# Variants of a helical minibinder against a Nocardiopsis NTP pyrophosphatase

Target, a non-canonical NTP hydrolase: MDVDRLTAEVEHVSRAYAARFGIERDADWFVLKLHEEMGELTQAFLALDGRGRAKGLDDRERSARFRAELADVFCHVLLLADHHGVDLTAEVRAKWLDRWGASQGSQRSAQGLSEGSVDGVQ

Starting binder, 94 residues: GAKELKIKHLTQKIQLIIKIIKINIDNAKNVIRKAKRKANGDDSDDDDEDLDDLSGVEFTEDMISLIAHAIGSIAHVSRMLLDFLKKLYIVLNQ

Predicted starting complex, target first:
């Protein structure tokens, strides 16, 4: 599933959630949700190094919580980008990938990766 | 009506910011607790530990960065909180 498809799926879920709870998803809300999810990710990160069963969770449960919070952060990056009309793939290509791909005269390897490489991402 | 809906939406944003602030305060406190456990060698996860006494505690650069991030997040959302409180005050006095 590519980034655009995943964003559309996440947007559908977020819209249904907001409708159920009477939430206004304006620009401020999307930025605030990203702050919240980053804080929760940090909380889960700090819990990973617990020796034994801090707060009644074992290592597998702490790992599962961390992975879930990481996914929440990623989803809220997608939602924030979608709300502001940001093409994340284009921005990543320009900021991170262009030095590797553009200087060698071939565009295929970078484009091929972005078009087909995200199967199974959750 | 429209007034009540606006109050509801402003209240929801204020509540969300308060939650964000609480999360970040707790994260900063947990970094300090990790640093104290490392310095003292005890296996305490107790929230009641005295965080005012940092004698013999060494903070790594990563620990300092985590605390600074938490403080930065609080500062950013606190400016937004003031704006929402002003808007709520105006709506309540219409």
């Amino acid at each position: 599933m590519d980034v655009d498809r995943l964003t559309a799926e996440v947007e559908h879920v977020s819209r249904a959630y907001a409708a159920r709870f009477g939430i206004e998803r304006d620009a401020d809300w999307f930025v605030l949700k990203l702050h919240e999810e980053m804080g929760e990710l940090t909380q889960a990160f700090l819990a990973l190094d617990g020796r034994g069963r801090a707060k009644g969770l074992d290592d597998r449960e702490r790992s599962a919580r961390f992975r879930a919070e990481l996914a929440d952060v990623f989803c809220h990056v997608l939602l924030l980008a979608d709300h502001h009309g940001v093409d994340l793939t284009a921005e990543v290509r320009a900021k991170w990938l262009d030095r590797w791909g553009a200087s060698q005269g071939s565009q295929r390897s970078a484009q091929g990766l972005s078009e087909g490489s995200v199967d199974g991402v959750q | 009506g429209a007034k009540e809906l606006k109050i509801k939406h402003l209240t929801q944003k204020i509540q969300l910011i308060i939650k964000i602030i609480k999360i970040n305060i707790d994260n900063a406190k947990n970094v300090i607790r990790k640093a104290k456990r490392k310095a003292n060698g005890d296996d305490s996860d107790d929230d009641d530990e005295d965080l005012d006494d940092l004698s013999g505690v060494e903070f790594t650069e990563d620990m300092i960065s985590l605390i600074a991030h938490a403080i930065g997040s609080i500062a950013h959302v606190s400016r937004m909180l003031l704006d929402f409180l002003k808007k709520l005050y105006i709506v309540l006095n219409q």

The site ran along a mostly helical stretch of the target, from acidic E24, D26 and D28, past L32 and H35, to L46 and a loop carrying R51 and R53. The binder's first helix followed this stretch, with its second helix alongside.

All structures and binding outcomes here came from computation, and none from experiment. Each variant was made from the running best and compared with it.

## 1. K13M and L16F

In the binder's first helix, K13 formed salt bridges with target E24 and D26 and touched D28, while L16 lay against target L32, K33 and E36. With both replaced, predicted binding was much weaker. No reliable pose emerged, so lost charge pairing and crowding by the ring were only possible explanations.

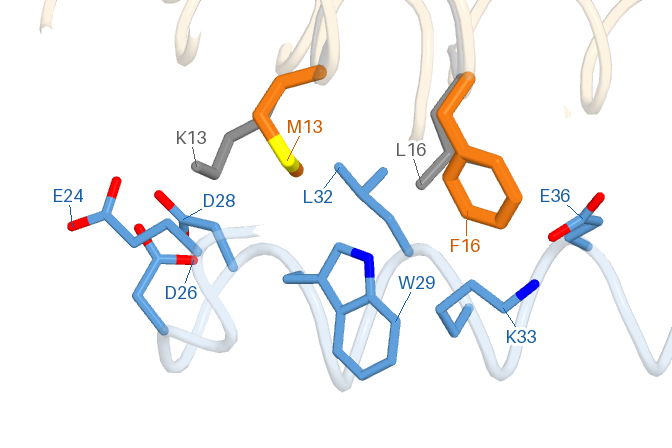
K13M and L16F laid onto the earlier pose, with old side chains gray, new ones orange and target residues, including E24, D26, L32 and E36, blue. Only one of the repeated predictions is pictured each time, with dashes for its possible hydrogen bonds; the text counts only contacts that most of the models share.

## 2. L16Y and V31M

Binder L16, beside target L32, K33 and E36, became tyrosine, and V31, resting on target L46, became methionine. The variant was far inferior by the score and could not be placed with confidence. This suggested little room for a ring at position 16, although neither aromatic was tested alone.

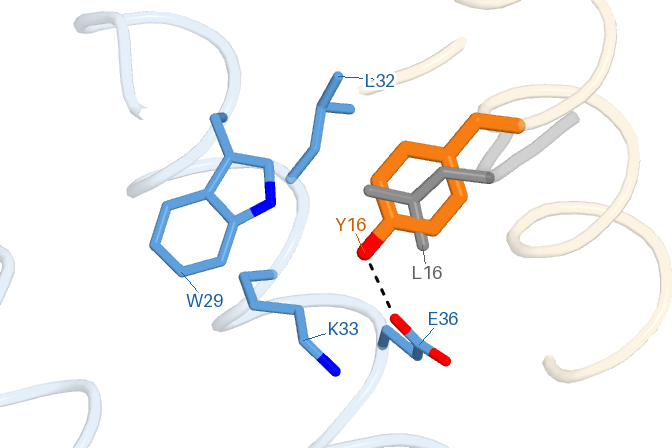
L16Y with target W29, L32, K33 and E36.

## 3. I17M and V77D

Binder I17 and V77 met target L32 from different helices, and V77 also touched target H35. The modelled interaction got much weaker, leaving no dependable pose. Burying a carboxylate against leucine was a plausible cost, though I17M may have contributed.

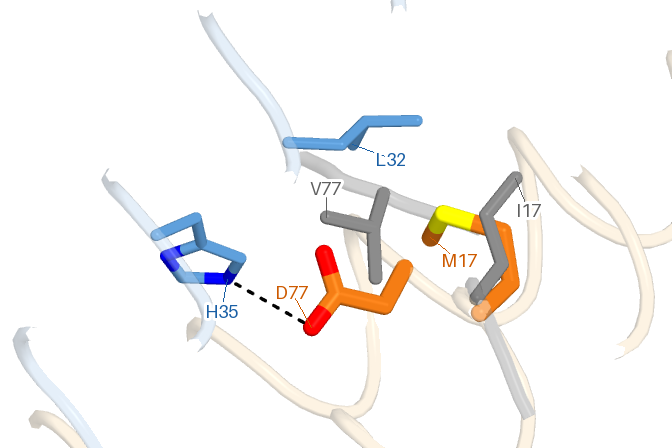
V77D and I17M near target L32 and H35.

## 4. K34A and M63D

Binder K34 paired with target D49, while M63, in the second helix, had no steady partner. Together the changes were expected to help, and this became the running best. A34 packed against target R51 and D63 formed a salt bridge with it, although binder S73 lost its hydrogen bond to target H35. Engaging the arginine apparently outweighed the losses.

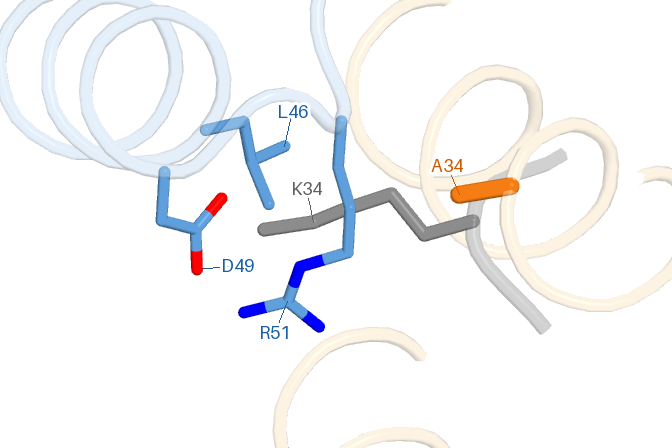
K34A with target L46, D49 and R51.

## 5. N27Q and S73Y

Binder N27 hydrogen-bonded to the backbone of target G39 and nestled among T42, Q43 and L46; binder S73 only grazed target H35. Enlarging both was expected to reduce affinity sharply. Without a trustworthy pose the cause stayed uncertain, but either side chain might have pushed the helices off the target.

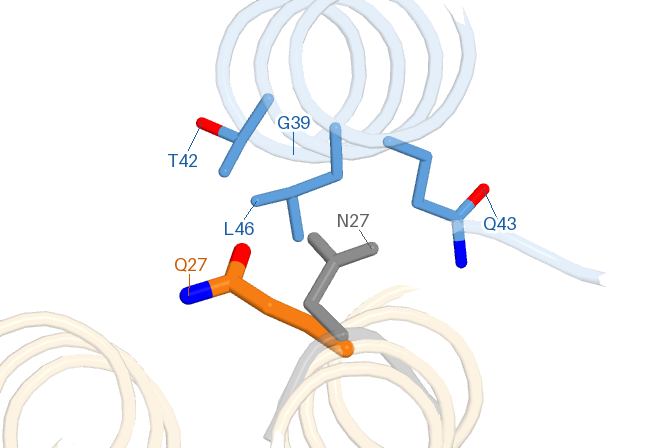
N27Q among target G39, T42, Q43 and L46.

## 6. K8G and N27G

Glycine replaced both binder K8, which brushed target F21 and G22, and N27, the partner of target G39. Predicted binding fell steeply. G27 lacked the hydrogen bond and most of the packing, and binder K19 lost target E40, although binder I23 gained contact with target Q43. Two glycines may also have loosened the helix.

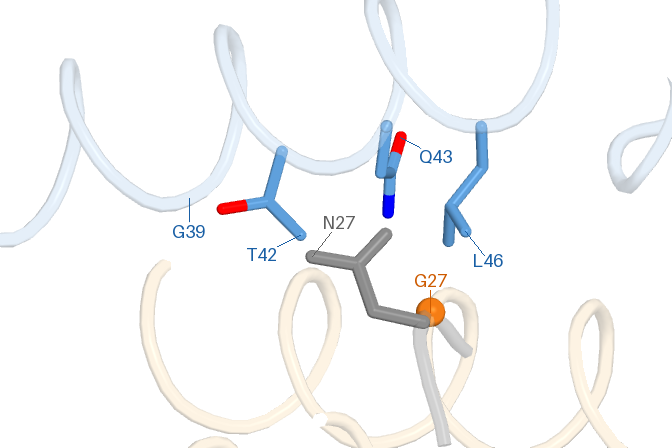
N27G with target G39, T42, Q43 and L46.

## 7. N30D and D83R

Binder N30 skimmed target L46 and the R51–R53 loop, and D83, at the opposite end of the interface, made no lasting contact. The modelled interaction got stronger, and both changes were kept. D30 settled against target G52, R83 formed a salt bridge with target D28, and binder H76 packed against target H35. Better charge matching at either end could account for the gain.

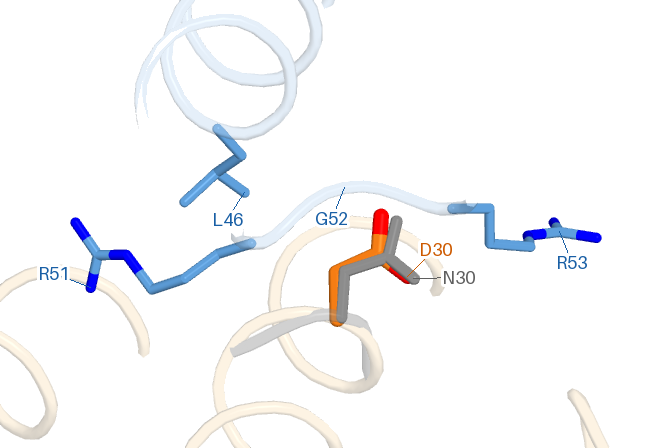
N30D beside target L46, R51, G52 and R53.

## 8. L66I

In the binder's second helix, L66 made only glancing contact with target L46 and R51. Isoleucine was superior by the score and was carried forward. Its contacts remained light, now including target T42 and F45, while binder S73 and H76 both gained hydrogen bonds to target H35. The branched side chain may have subtly reseated the helix.

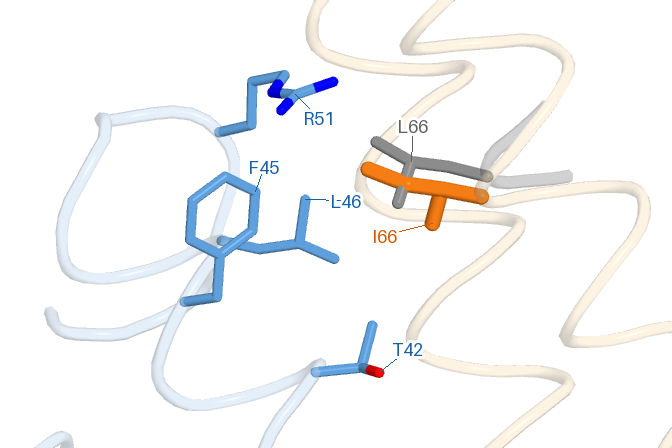
L66I with target T42, F45, L46 and R51.

## 9. K8M and Q12W

Binder K8 lay loosely by target F21 and G22, and Q12 hydrogen-bonded to the backbone of that F21. This pair of changes was expected to hurt. W12 traded the bond for packing on target I23, and binder L16 lost target K33. A new salt bridge between binder D30 and target R53 apparently did not compensate.

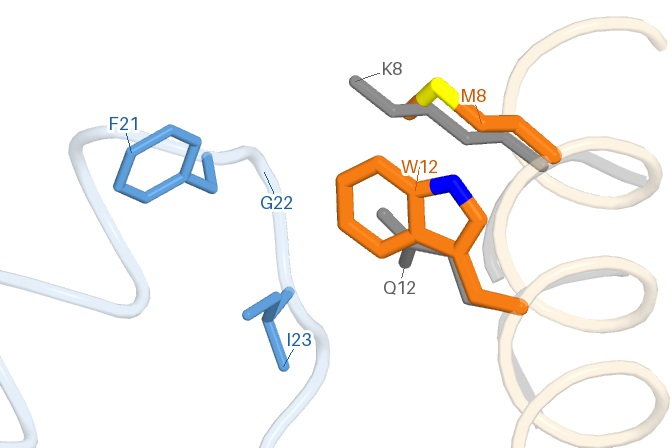
Q12W and K8M near target F21, G22 and I23.

## 10. R83P

Proline replaced binder R83, the partner of target D28. Predicted binding became much weaker. The salt bridge disappeared, as did the hydrogen bond from binder H76 to target H35. Proline lacks the amide hydrogen that a helix relies on, so distortion probably added to the loss of charge.

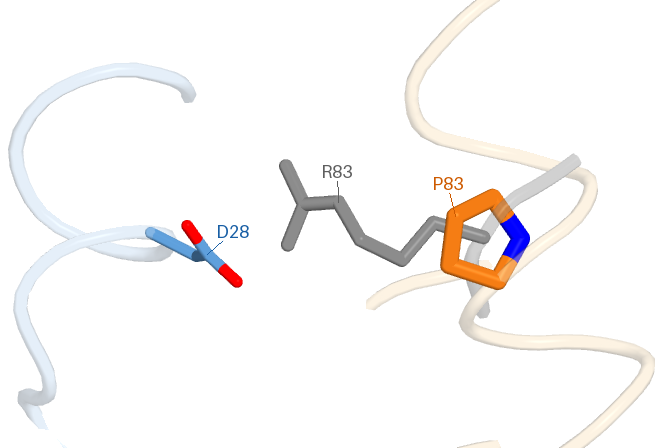
R83P opposite target D28.

## 11. K13F and D63S

Binder K13 paired with target E24 and D26, and binder D63 with target R51. The variant proved far inferior by the score. F13 lay against target D28, W29 and L32, and S63 hydrogen-bonded to R51. These neutral contacts seemed poor substitutes for salt bridges, though the two costs could not be separated.

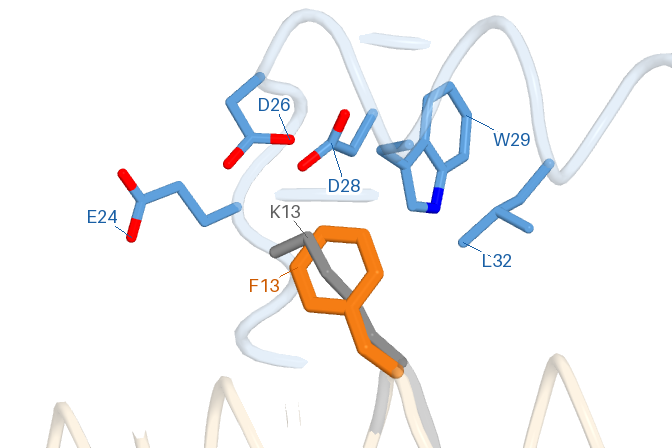
K13F with target E24, D26, D28, W29 and L32.

## 12. H9K and M80L

Binder H9 hydrogen-bonded to the backbone of target G22 and leaned on E24, while binder M80 spanned target D28 and L32. The modelled interaction weakened greatly. K9 retained only the E24 contact and L80 only L32, and binder Q12 and S73 lost their hydrogen bonds. Shape seemingly mattered here, since lysine gained no salt bridge despite the nearby acid.

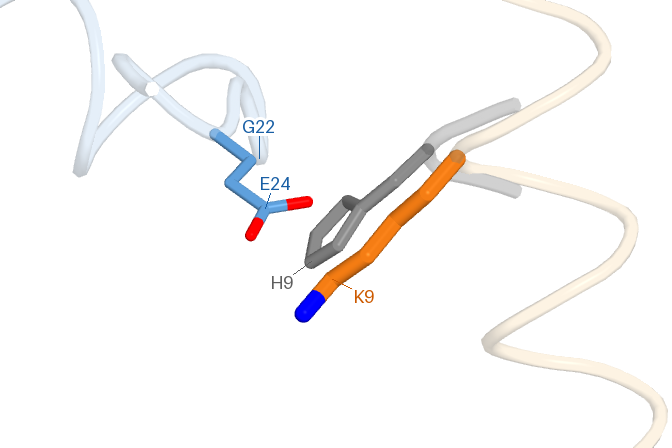
H9K beside target G22 and E24.

## 13. I17S and H69M

Binder I17 rested on target L32, and H69, in the second helix, had no consistent contact. The changes were expected to enhance affinity, and both joined the running best. S17 scarcely reached L32, but M69 packed against target T42 and binder M80 gained target V31. New second-helix packing was a plausible cause, although neither change was isolated.

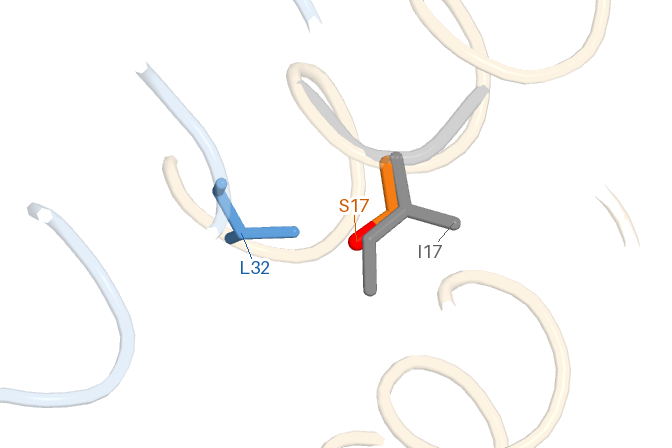
I17S next to target L32.

## 14. D62S and S73H

Binder D62 paired with target R51 while sitting near the like-charged D49, and binder S73 hydrogen-bonded to target H35. Predicted binding was weaker. S62 hydrogen-bonded to R51, and H73 both bonded to and packed against H35, but binder H9 lost its bond to target G22 and binder K19 its bridge to target E40. The lost charge pairs may have outweighed any relief from repulsion.

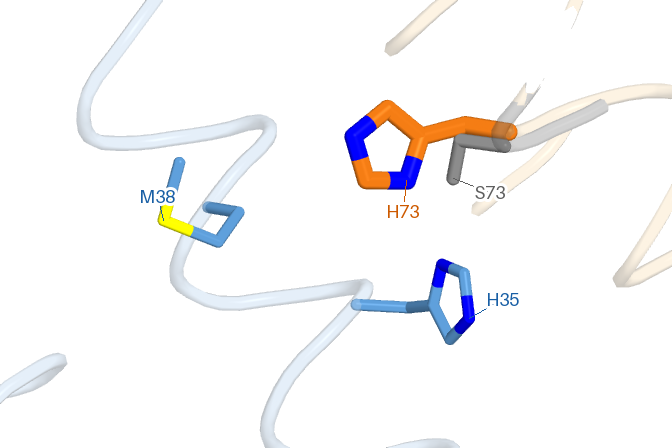
S73H with target H35 and M38.

## 15. D26A and M80H

The binder's D26 formed a salt bridge with target R53, and its M80 covered target D28, V31 and L32. Replacing them was expected to reduce affinity. A26 had no steady partner, and H80 only brushed D28 and L32. Both the missing charge and the loss of methionine's flexible, nonpolar reach could have mattered.

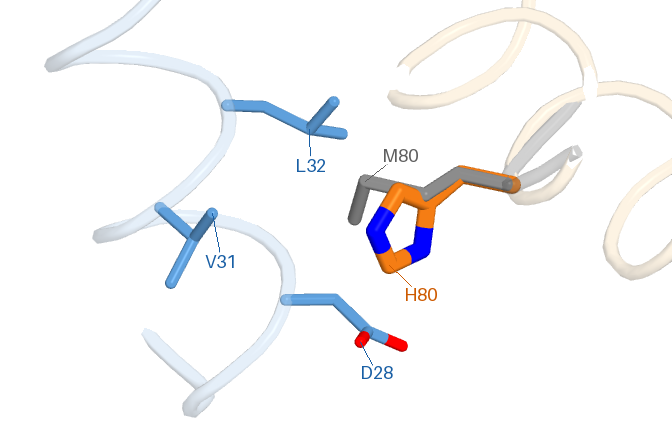
M80H near target D28, V31 and L32.

## 16. S17N and A34G

Binder S17 lightly touched target L32, and A34 sat against target R51. The score placed this variant far below the running best. N17 packed against L32, but G34 hardly reached R51, and binder D62 lost its bridge to that arginine. Glycine may have weakened the helix there, while asparagine put a polar amide against leucine.

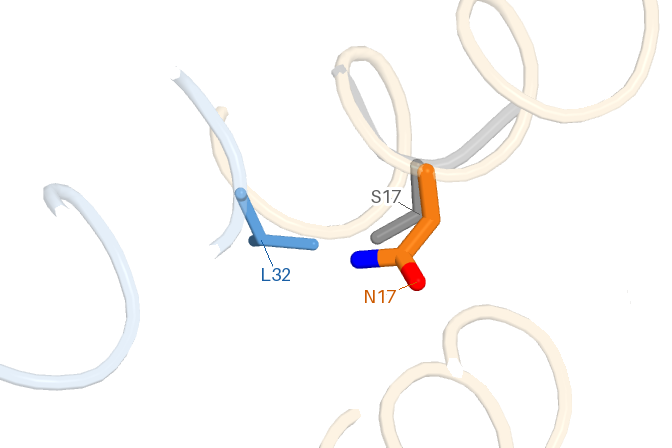
S17N beside target L32.

## 17. D63K

This change reversed the charge of binder D63, which paired with target R51. It was expected to hurt badly. K63 made little contact with the arginine, and distant binder H9 and Q12 lost their bonds to the target backbone. Turning attraction into repulsion probably shifted the whole binder.

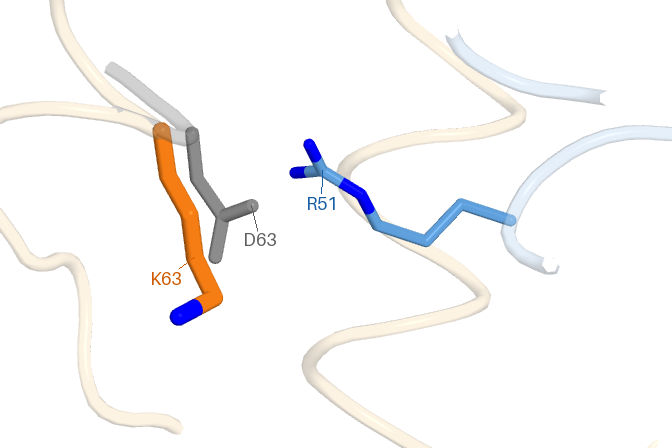
D63K opposite target R51.

## The overall best

Variant 13 was the best design, with predicted binding far stronger than at the start. It carried I17S, N30D, K34A, M63D, L66I, H69M and D83R.

Final sequence: GAKELKIKHLTQKIQLSIKIIKINIDNAKDVIRAAKRKANGDDSDDDDEDLDDLSGVEFTEDDISIIAMAIGSIAHVSRMLLRFLKKLYIVLNQ

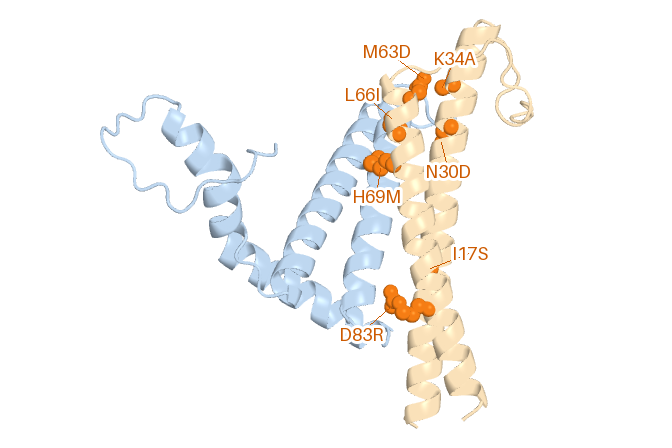
The final complex, with the target pale blue, the binder pale orange and side chains that differ from the start as orange spheres.

## What this target wants from a binder

The predictions favored a nonpolar center between oppositely charged ends. Positive binder K13 and R83 faced target E24, D26 and D28. At the other end, acidic binder D62 and D63 held target R51, with the small A34 alongside, and binder D26 and D30 met target R53.

In between, hydrophobic binder L16, I20, V77, M80 and F84 surrounded target L32, while binder M69 and V31 covered target T42 and L46. Isoleucine was preferred to leucine at binder position 66. Polar binder H9, Q12 and N27 hydrogen-bonded to the target backbone, and S73 and H76 to target H35.

The clearest things to avoid, by these predictions, were proline at binder position 83 and positive charge at 63, each tested alone. Paired changes also argued, less directly, against aromatics at 16, uncharged residues at 13, an acid at 77, glycine in the first helix, and replacing H9, Q12, N27 or M80.